Scientist: How does a nanobody grip a patch where greasy side chains lie among charged groups and exposed backbone, when burying a polar atom means stripping away its water? The target is an SRPBCC domain-containing protein.

Target sequence: MILARVFDAPRELMWKLWTEREHIGKWWGPKGFTLPGCEMDFRPGGTYRFVMRGPDGLDNPFHGVYREIVRNERIVFTAILDELPGHELLTTVTFADEGGKTKLTVRQTTPPGEAGRGQNQGWSETLARLADLAAEETKHGRRK

Starting nanobody: EVQLVESGGGLVQAGGSLRLSCVASGISLFFQPMAWYRQPPGNERDWVATISFYKTKYADSVKGRFTVSRDNAKNTLYLQMNSLEPEDTATYYCWDYRNKIWGQGTLVTVSS

Colleague: It has to fit the surface and replace the hydrogen bonds that water gives up. Every structure and binding outcome here is computed, and none is measured. Numbering runs sequentially along each chain, without an antibody scheme. Edits are always in the binder, made on the best design so far, the parent sequence. The starting design has no reliably predicted binding position.

Scientist: Can I order F53H/Y54K without worrying about losing binding?

Colleague: No, predicted binding drops. Two CDR2 aromatics become more polar residues. Neither design docks convincingly, so there are no contacts to explain the loss.

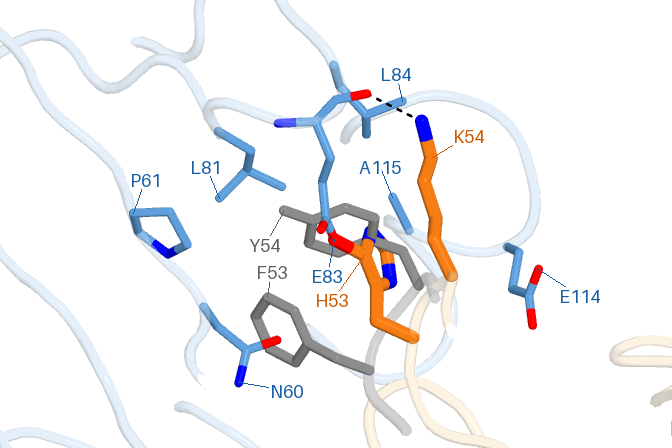
F53H/Y54K near target N60, L81, E83 and A115, with old side chains gray, new ones orange and target residues blue. The close-ups each come from a single predicted structure, whose polar contacts are dashed; the text goes by what most predictions agree on, which may be fewer bonds.

Scientist: Tell me whether P33R affects binding.

Colleague: It seems to: modelled binding weakens. A rigid CDR1 proline becomes a long, flexible cation. That could alter the loop, but the placement remains too uncertain to tell.

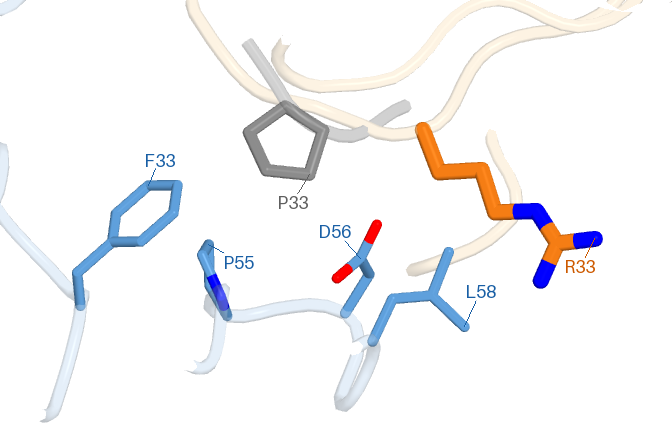
P33R beside target F33, P55, D56 and L58.

Scientist: Does F30I/Y97R gain or lose affinity against the parent sequence?

Colleague: It loses predicted affinity. CDR1 trades a ring for a branched side chain, and CDR3 trades one for a positive charge. No dependable complex emerges to show which matters.

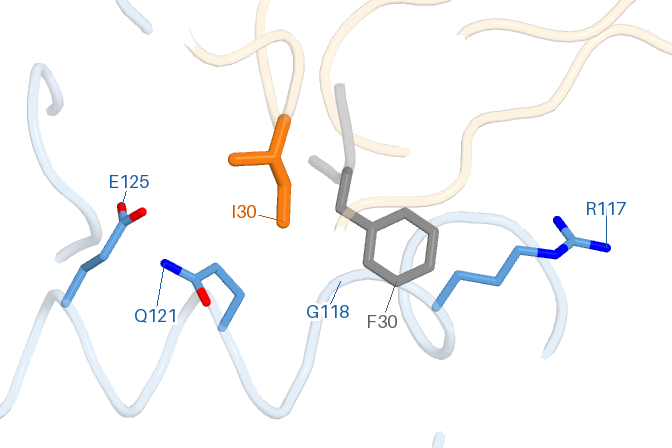
F30I beside target R117, G118, Q121 and E125.

Scientist: Is it true that F30M/Y54S binds more poorly than the parent sequence?

Colleague: Yes, according to the prediction. Flexible methionine in CDR1 and small serine in CDR2 both remove aromatic surface, though with the docking unresolved I cannot point to a lost contact.

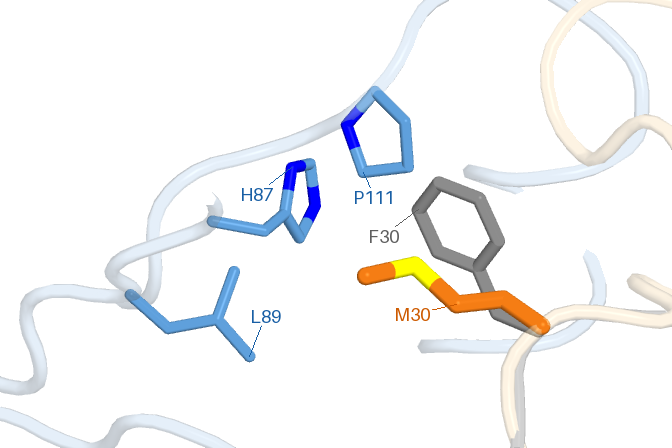
F30M near target H87, L89 and P111, with the old binder laid onto the new pose.

Scientist: Does F30L/Y97H weaken or strengthen the association?

Colleague: It is predicted to weaken it. Leucine keeps the CDR1 position greasy, while histidine puts a smaller polar ring in CDR3. This mutant also lacks a settled pose, leaving the cause open.

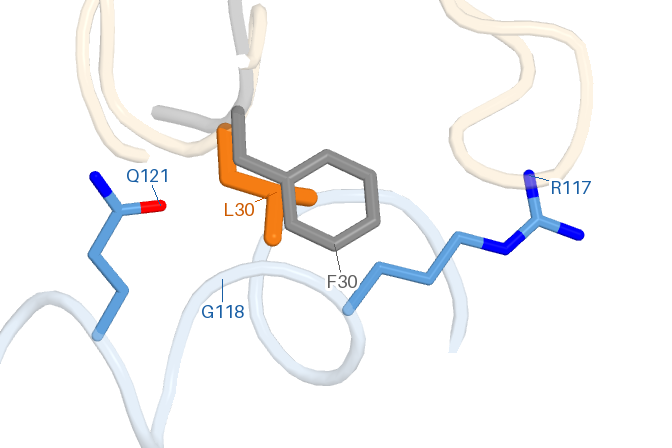
F30L beside target R117, G118 and Q121.

Scientist: Can I order F31A/S52K and expect to keep binding?

Colleague: No, binding is expected to fall. CDR1 loses a ring, and a small CDR2 serine becomes a long lysine. Again there are no trustworthy contacts to interpret, and the starting design remains the parent sequence.

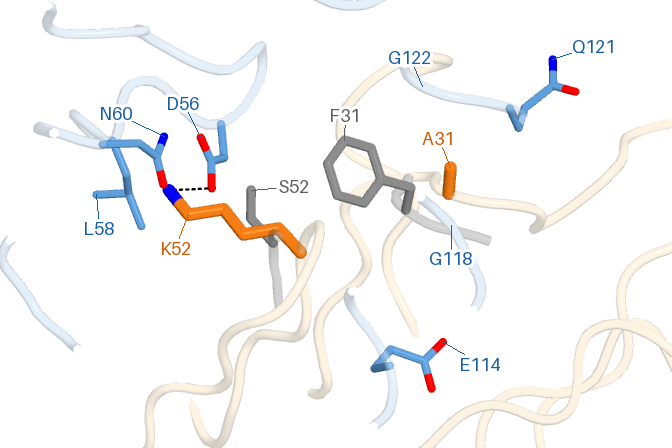
F31A/S52K among target D56, N60, G118 and Q121.

Scientist: Tell me whether M34L/Y54F changes how the nanobody binds.

Colleague: It seems to: predicted binding improves, and a credible pose appears. In CDR2, F54 rests against target N60 and A115. L34, in CDR1, makes no consistent contact with the target, so any effect is probably indirect, perhaps through loop shape. Neither edit can take sole credit, and both enter the parent sequence.

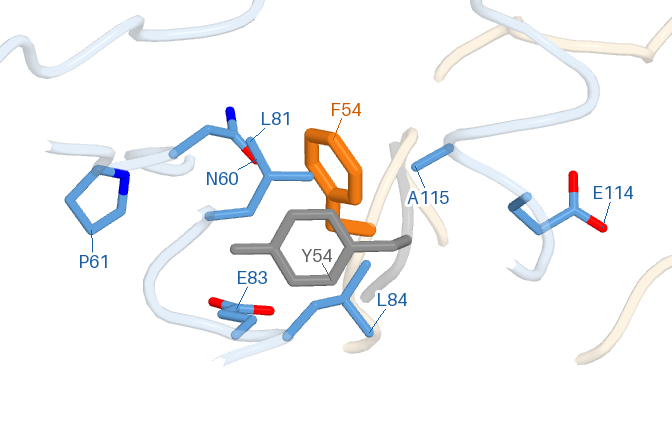
Y54F among target N60, L81, E83, L84 and A115.

Scientist: Explain whether F31T/R98Q gains or loses affinity.

Colleague: It gains affinity in the model. In CDR1, F31 lies against target G118, whereas T31 meets target P30, Q121 and E125 and hydrogen bonds to E125. In CDR3, R98 gives up contact with target K31 and a salt bridge to E125, and Q98 touches target P55 instead. The threonine hydroxyl thus offers that carboxylate a replacement partner, which may offset the lost charge pair.

Elsewhere, binder S28 reaches target Q121 and binder Q32 bonds to the backbone of target K31, while binder K55 leaves target L58. Both edits carry forward.

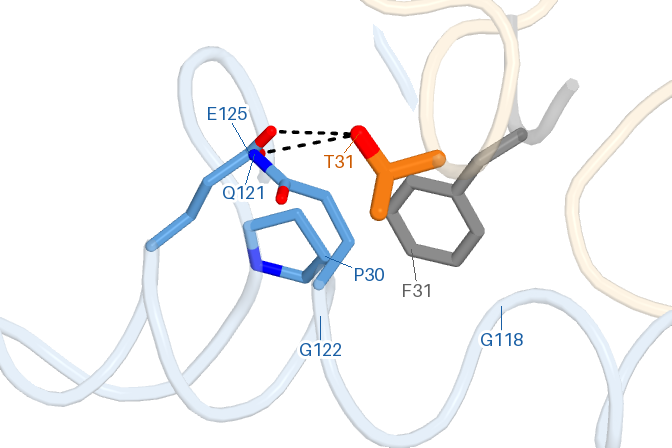
F31T beside target P30, G118, Q121 and E125.

Scientist: Would F53S/K55M bind more poorly than this parent sequence?

Colleague: Yes, far more poorly in the prediction, and the pose is no longer reliable. In the parent's CDR2, F53 leans on target M52, while K55 forms a salt bridge with target E83 and a hydrogen bond to the backbone of target D59. Serine lacks the ring's surface, and methionine has neither lysine's charge nor its donor group. Either loss could be responsible.

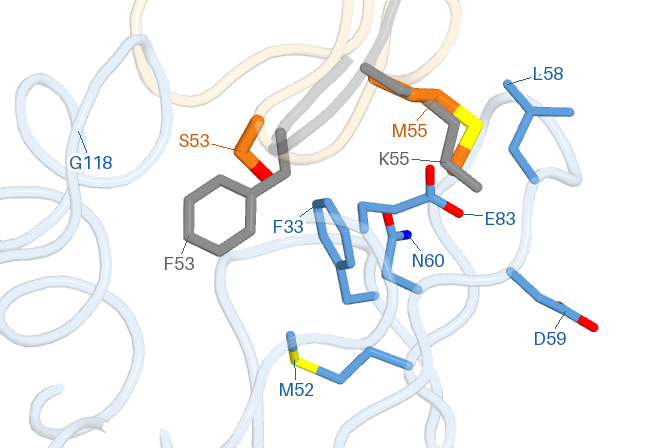
F53S/K55M laid onto the earlier design's pose, near target M52, D59 and E83.

Scientist: Does P33V/Q98F strengthen or weaken the association?

Colleague: It greatly weakens the computed association. In CDR1, valine keeps proline's contacts with target F33, P55 and D56. In CDR3, the new phenylalanine lies on target K31 and G32 rather than P55. Binder I51 and F53 gain helix contacts, but binder S28 loses target Q121, T31 loses target P30, and Q32 loses its backbone hydrogen bond. I infer that CDR1 sits less well, though either edit could cause that.

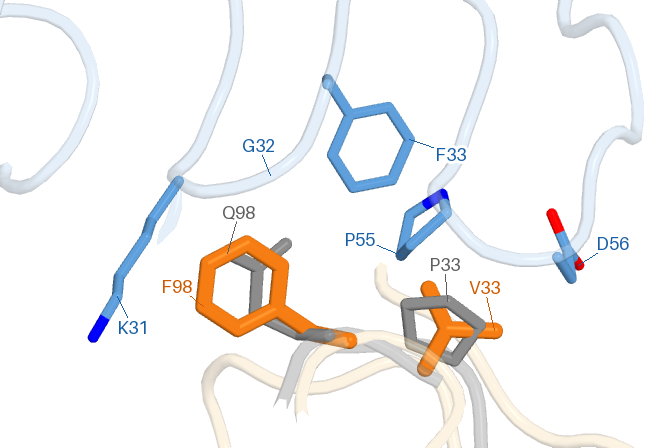
P33V/Q98F beside target K31, G32, F33, P55 and D56.

Scientist: Can I order F30W without risking binding?

Colleague: Yes, binding is predicted to improve. This CDR1 tryptophan covers the same target residues as phenylalanine: R117, G118 and Q121. Glycine leaves an open patch on a helix, which a broader ring plausibly covers better. Binder F53 also gains contact with target G118. W30 joins the parent sequence.

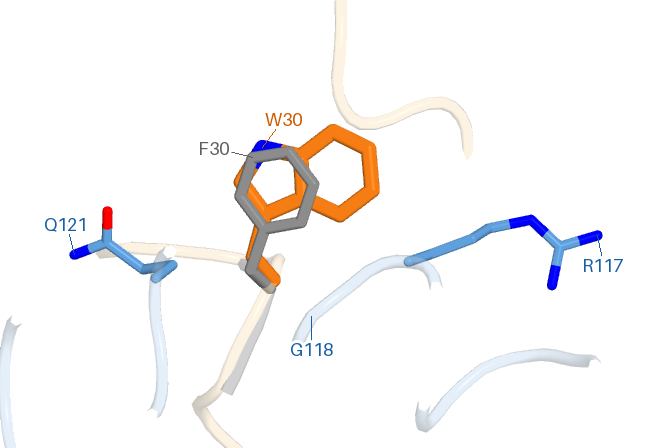
F30W beside target R117, G118 and Q121.

Scientist: Tell me whether T31I/F54Y affects binding.

Colleague: It appears to: modelled binding weakens sharply. Isoleucine keeps target P30 but exchanges target Q121 and E125 for G118 and G122, and it cannot make threonine's hydrogen bond to E125. In CDR2, F54 touches target M52, N60 and L81, while Y54 hydrogen bonds to target N60 and also meets E83 and A115. The lost bond to the acid is a plausible cause, but this mutant does not separate the edits.

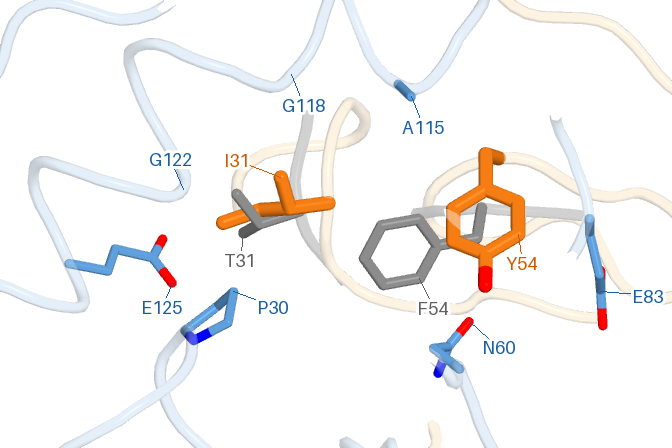
T31I/F54Y among target P30, N60, E83, G118 and E125.

Scientist: Does F53W/Y97F gain or lose affinity?

Colleague: It gains predicted affinity. In CDR2, F53 touches target G118 and shares a backbone-to-backbone hydrogen bond with target A115. W53 still bonds to that backbone and spreads across target N60, L81 and A115. Binder S52 gains a hydrogen bond to target D56, and binder F54 moves from target M52 and N60 toward E83 and E114.

In CDR3, F97 keeps tyrosine's contacts with target P55 and D56, so those need no hydroxyl. A better CDR2 fit may explain the gain, but neither edit is isolated. Both carry forward.

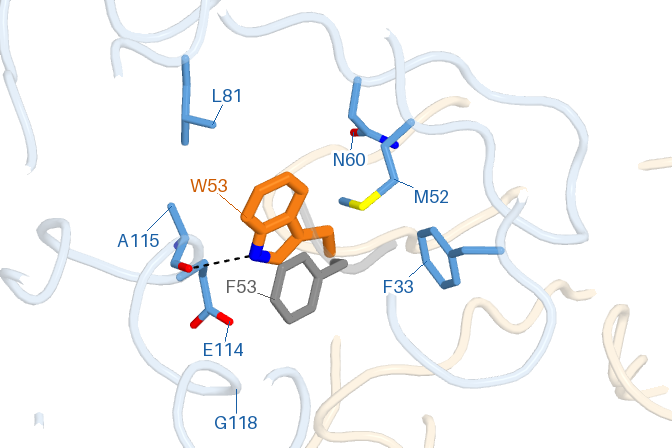
F53W among target M52, N60, L81, A115 and G118.

Scientist: Is it true that T31I/S52L binds less well than the parent sequence?

Colleague: Yes, predicted binding is much weaker. I31 lies along target G118, Q121, G122 and E125, without threonine's hydrogen bond. In CDR2, L52 touches target F33 in place of serine's bond to target D56. Both acids lose a hydroxyl partner, which greasy contact probably cannot repay. Binder W53 also loses its hold on target A115.

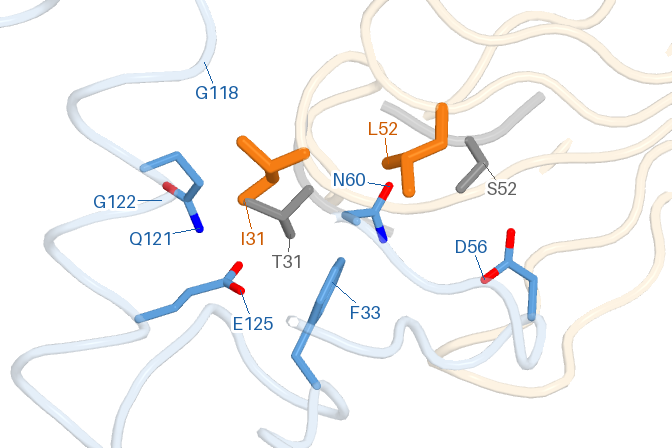
T31I/S52L among target F33, D56, Q121 and E125.

Scientist: Does S52L alone weaken or strengthen the association?

Colleague: It weakens it in the model. Leucine again exchanges the bond to target D56 for contact with target F33. Binder W53 loses its bond to target A115 and binder W30 leaves target Q121, although binder S28 gains a hydrogen bond there. The extra bulk seems to displace neighbours. The drop is smaller than with T31I/S52L, suggesting that T31I carries its own cost.

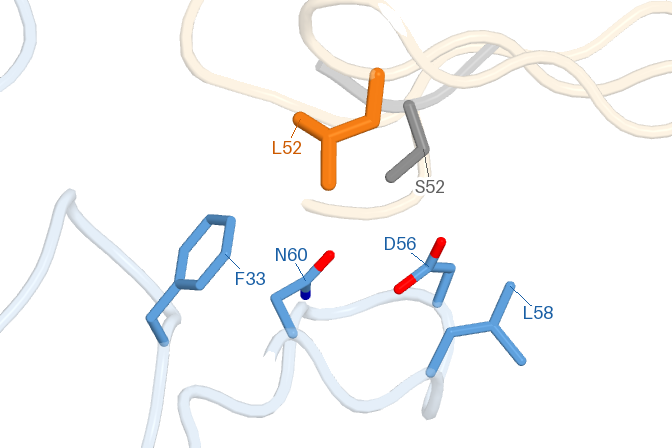
S52L beside target F33, D56, L58 and N60.

Scientist: Can I order S28L without worrying about binding?

Colleague: No, expected binding drops steeply. In CDR1, serine sits against target Q121, but leucine finds no lasting partner and the pose shifts. Binder T31 leaves target P30, and binder Q32 and S52 lose their hydrogen bonds to the target, despite new contacts from binder I51 and W53. Perhaps the larger side chain cannot be accommodated in the parent's orientation.

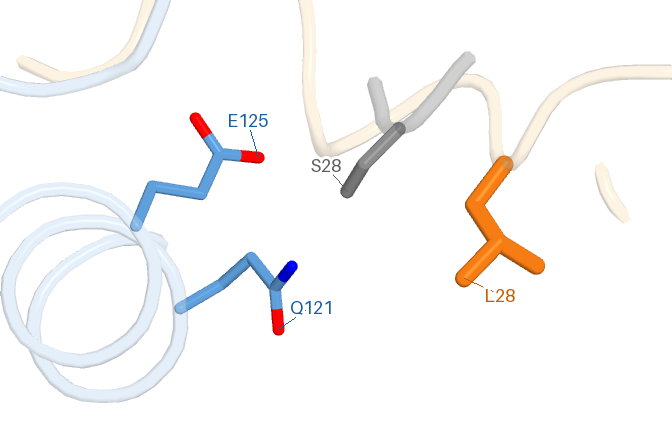
S28L near target Q121 and E125.

Scientist: Tell me whether F54Y alone affects binding.

Colleague: It doesn't appear to: predicted binding is about the same, and the parent sequence keeps F54. Tyrosine retains the contacts with target E83, L84, E114 and A115, adds L81, and hydrogen bonds to E83. That bond may only repay the cost of shedding water. This points toward T31I as the trouble in T31I/F54Y and cautions against crediting Y54F for the M34L/Y54F gain, although those backgrounds differ.

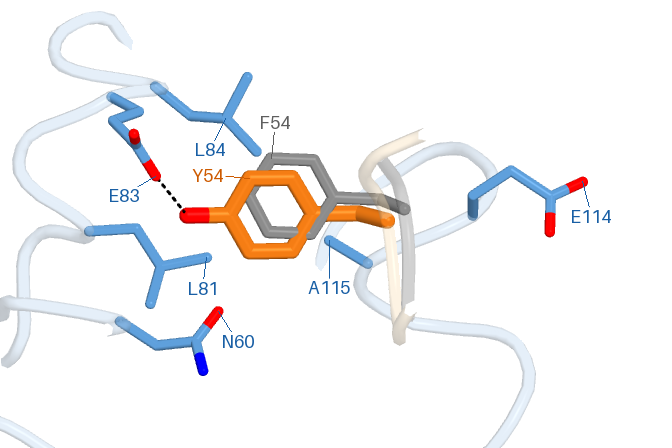
F54Y among target L81, E83, L84, E114 and A115.

Scientist: Which design comes out best overall?

Colleague: The one carrying F30W/F31T/M34L/F53W/Y54F/Y97F/R98Q. It has a confidently modelled interface and is predicted to bind far better than the start.

Final sequence: EVQLVESGGGLVQAGGSLRLSCVASGISLWTQPLAWYRQPPGNERDWVATISWFKTKYADSVKGRFTVSRDNAKNTLYLQMNSLEPEDTATYYCWDFQNKIWGQGTLVTVSS

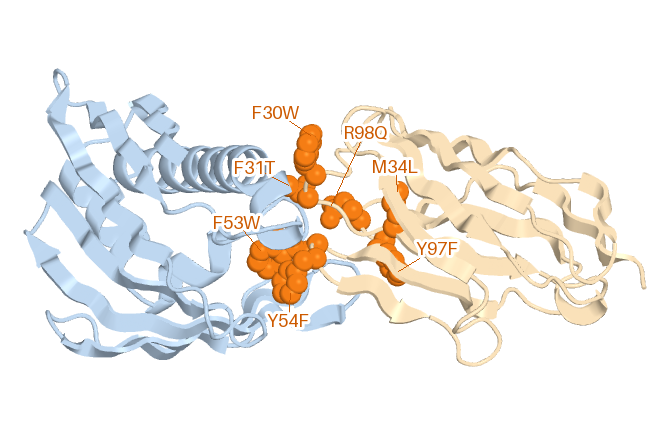
The whole final complex, with the target pale blue, the binder pale orange and side chains that differ from the start as orange spheres.

Scientist: So what does this target want from a binder?

Colleague: The predictions favor broad aromatic surfaces with small polar residues between them. In CDR1, they favor tryptophan at 30 over target R117, G118 and Q121, threonine at 31 bonding to target E125, and a small serine at 28. Binder Q32 holds the backbone of target K31, and binder P33 rests on target P55 and D56.

In CDR2, they favor serine at 52 for target D56, tryptophan at 53 across target N60, L81 and A115, either phenylalanine or tyrosine at 54, and lysine at 55 for target E83. In CDR3, F97 and Q98 cover target P55, while framework R70, never varied, pairs with target E114.

They disfavor greasy replacements for the hydroxyl residues at binder positions 28, 31 and 52, as well as F53S/K55M and P33V/Q98F. The preferences at 28, 30, 52 and 54 rest on single edits, while those drawn from paired edits are less certain.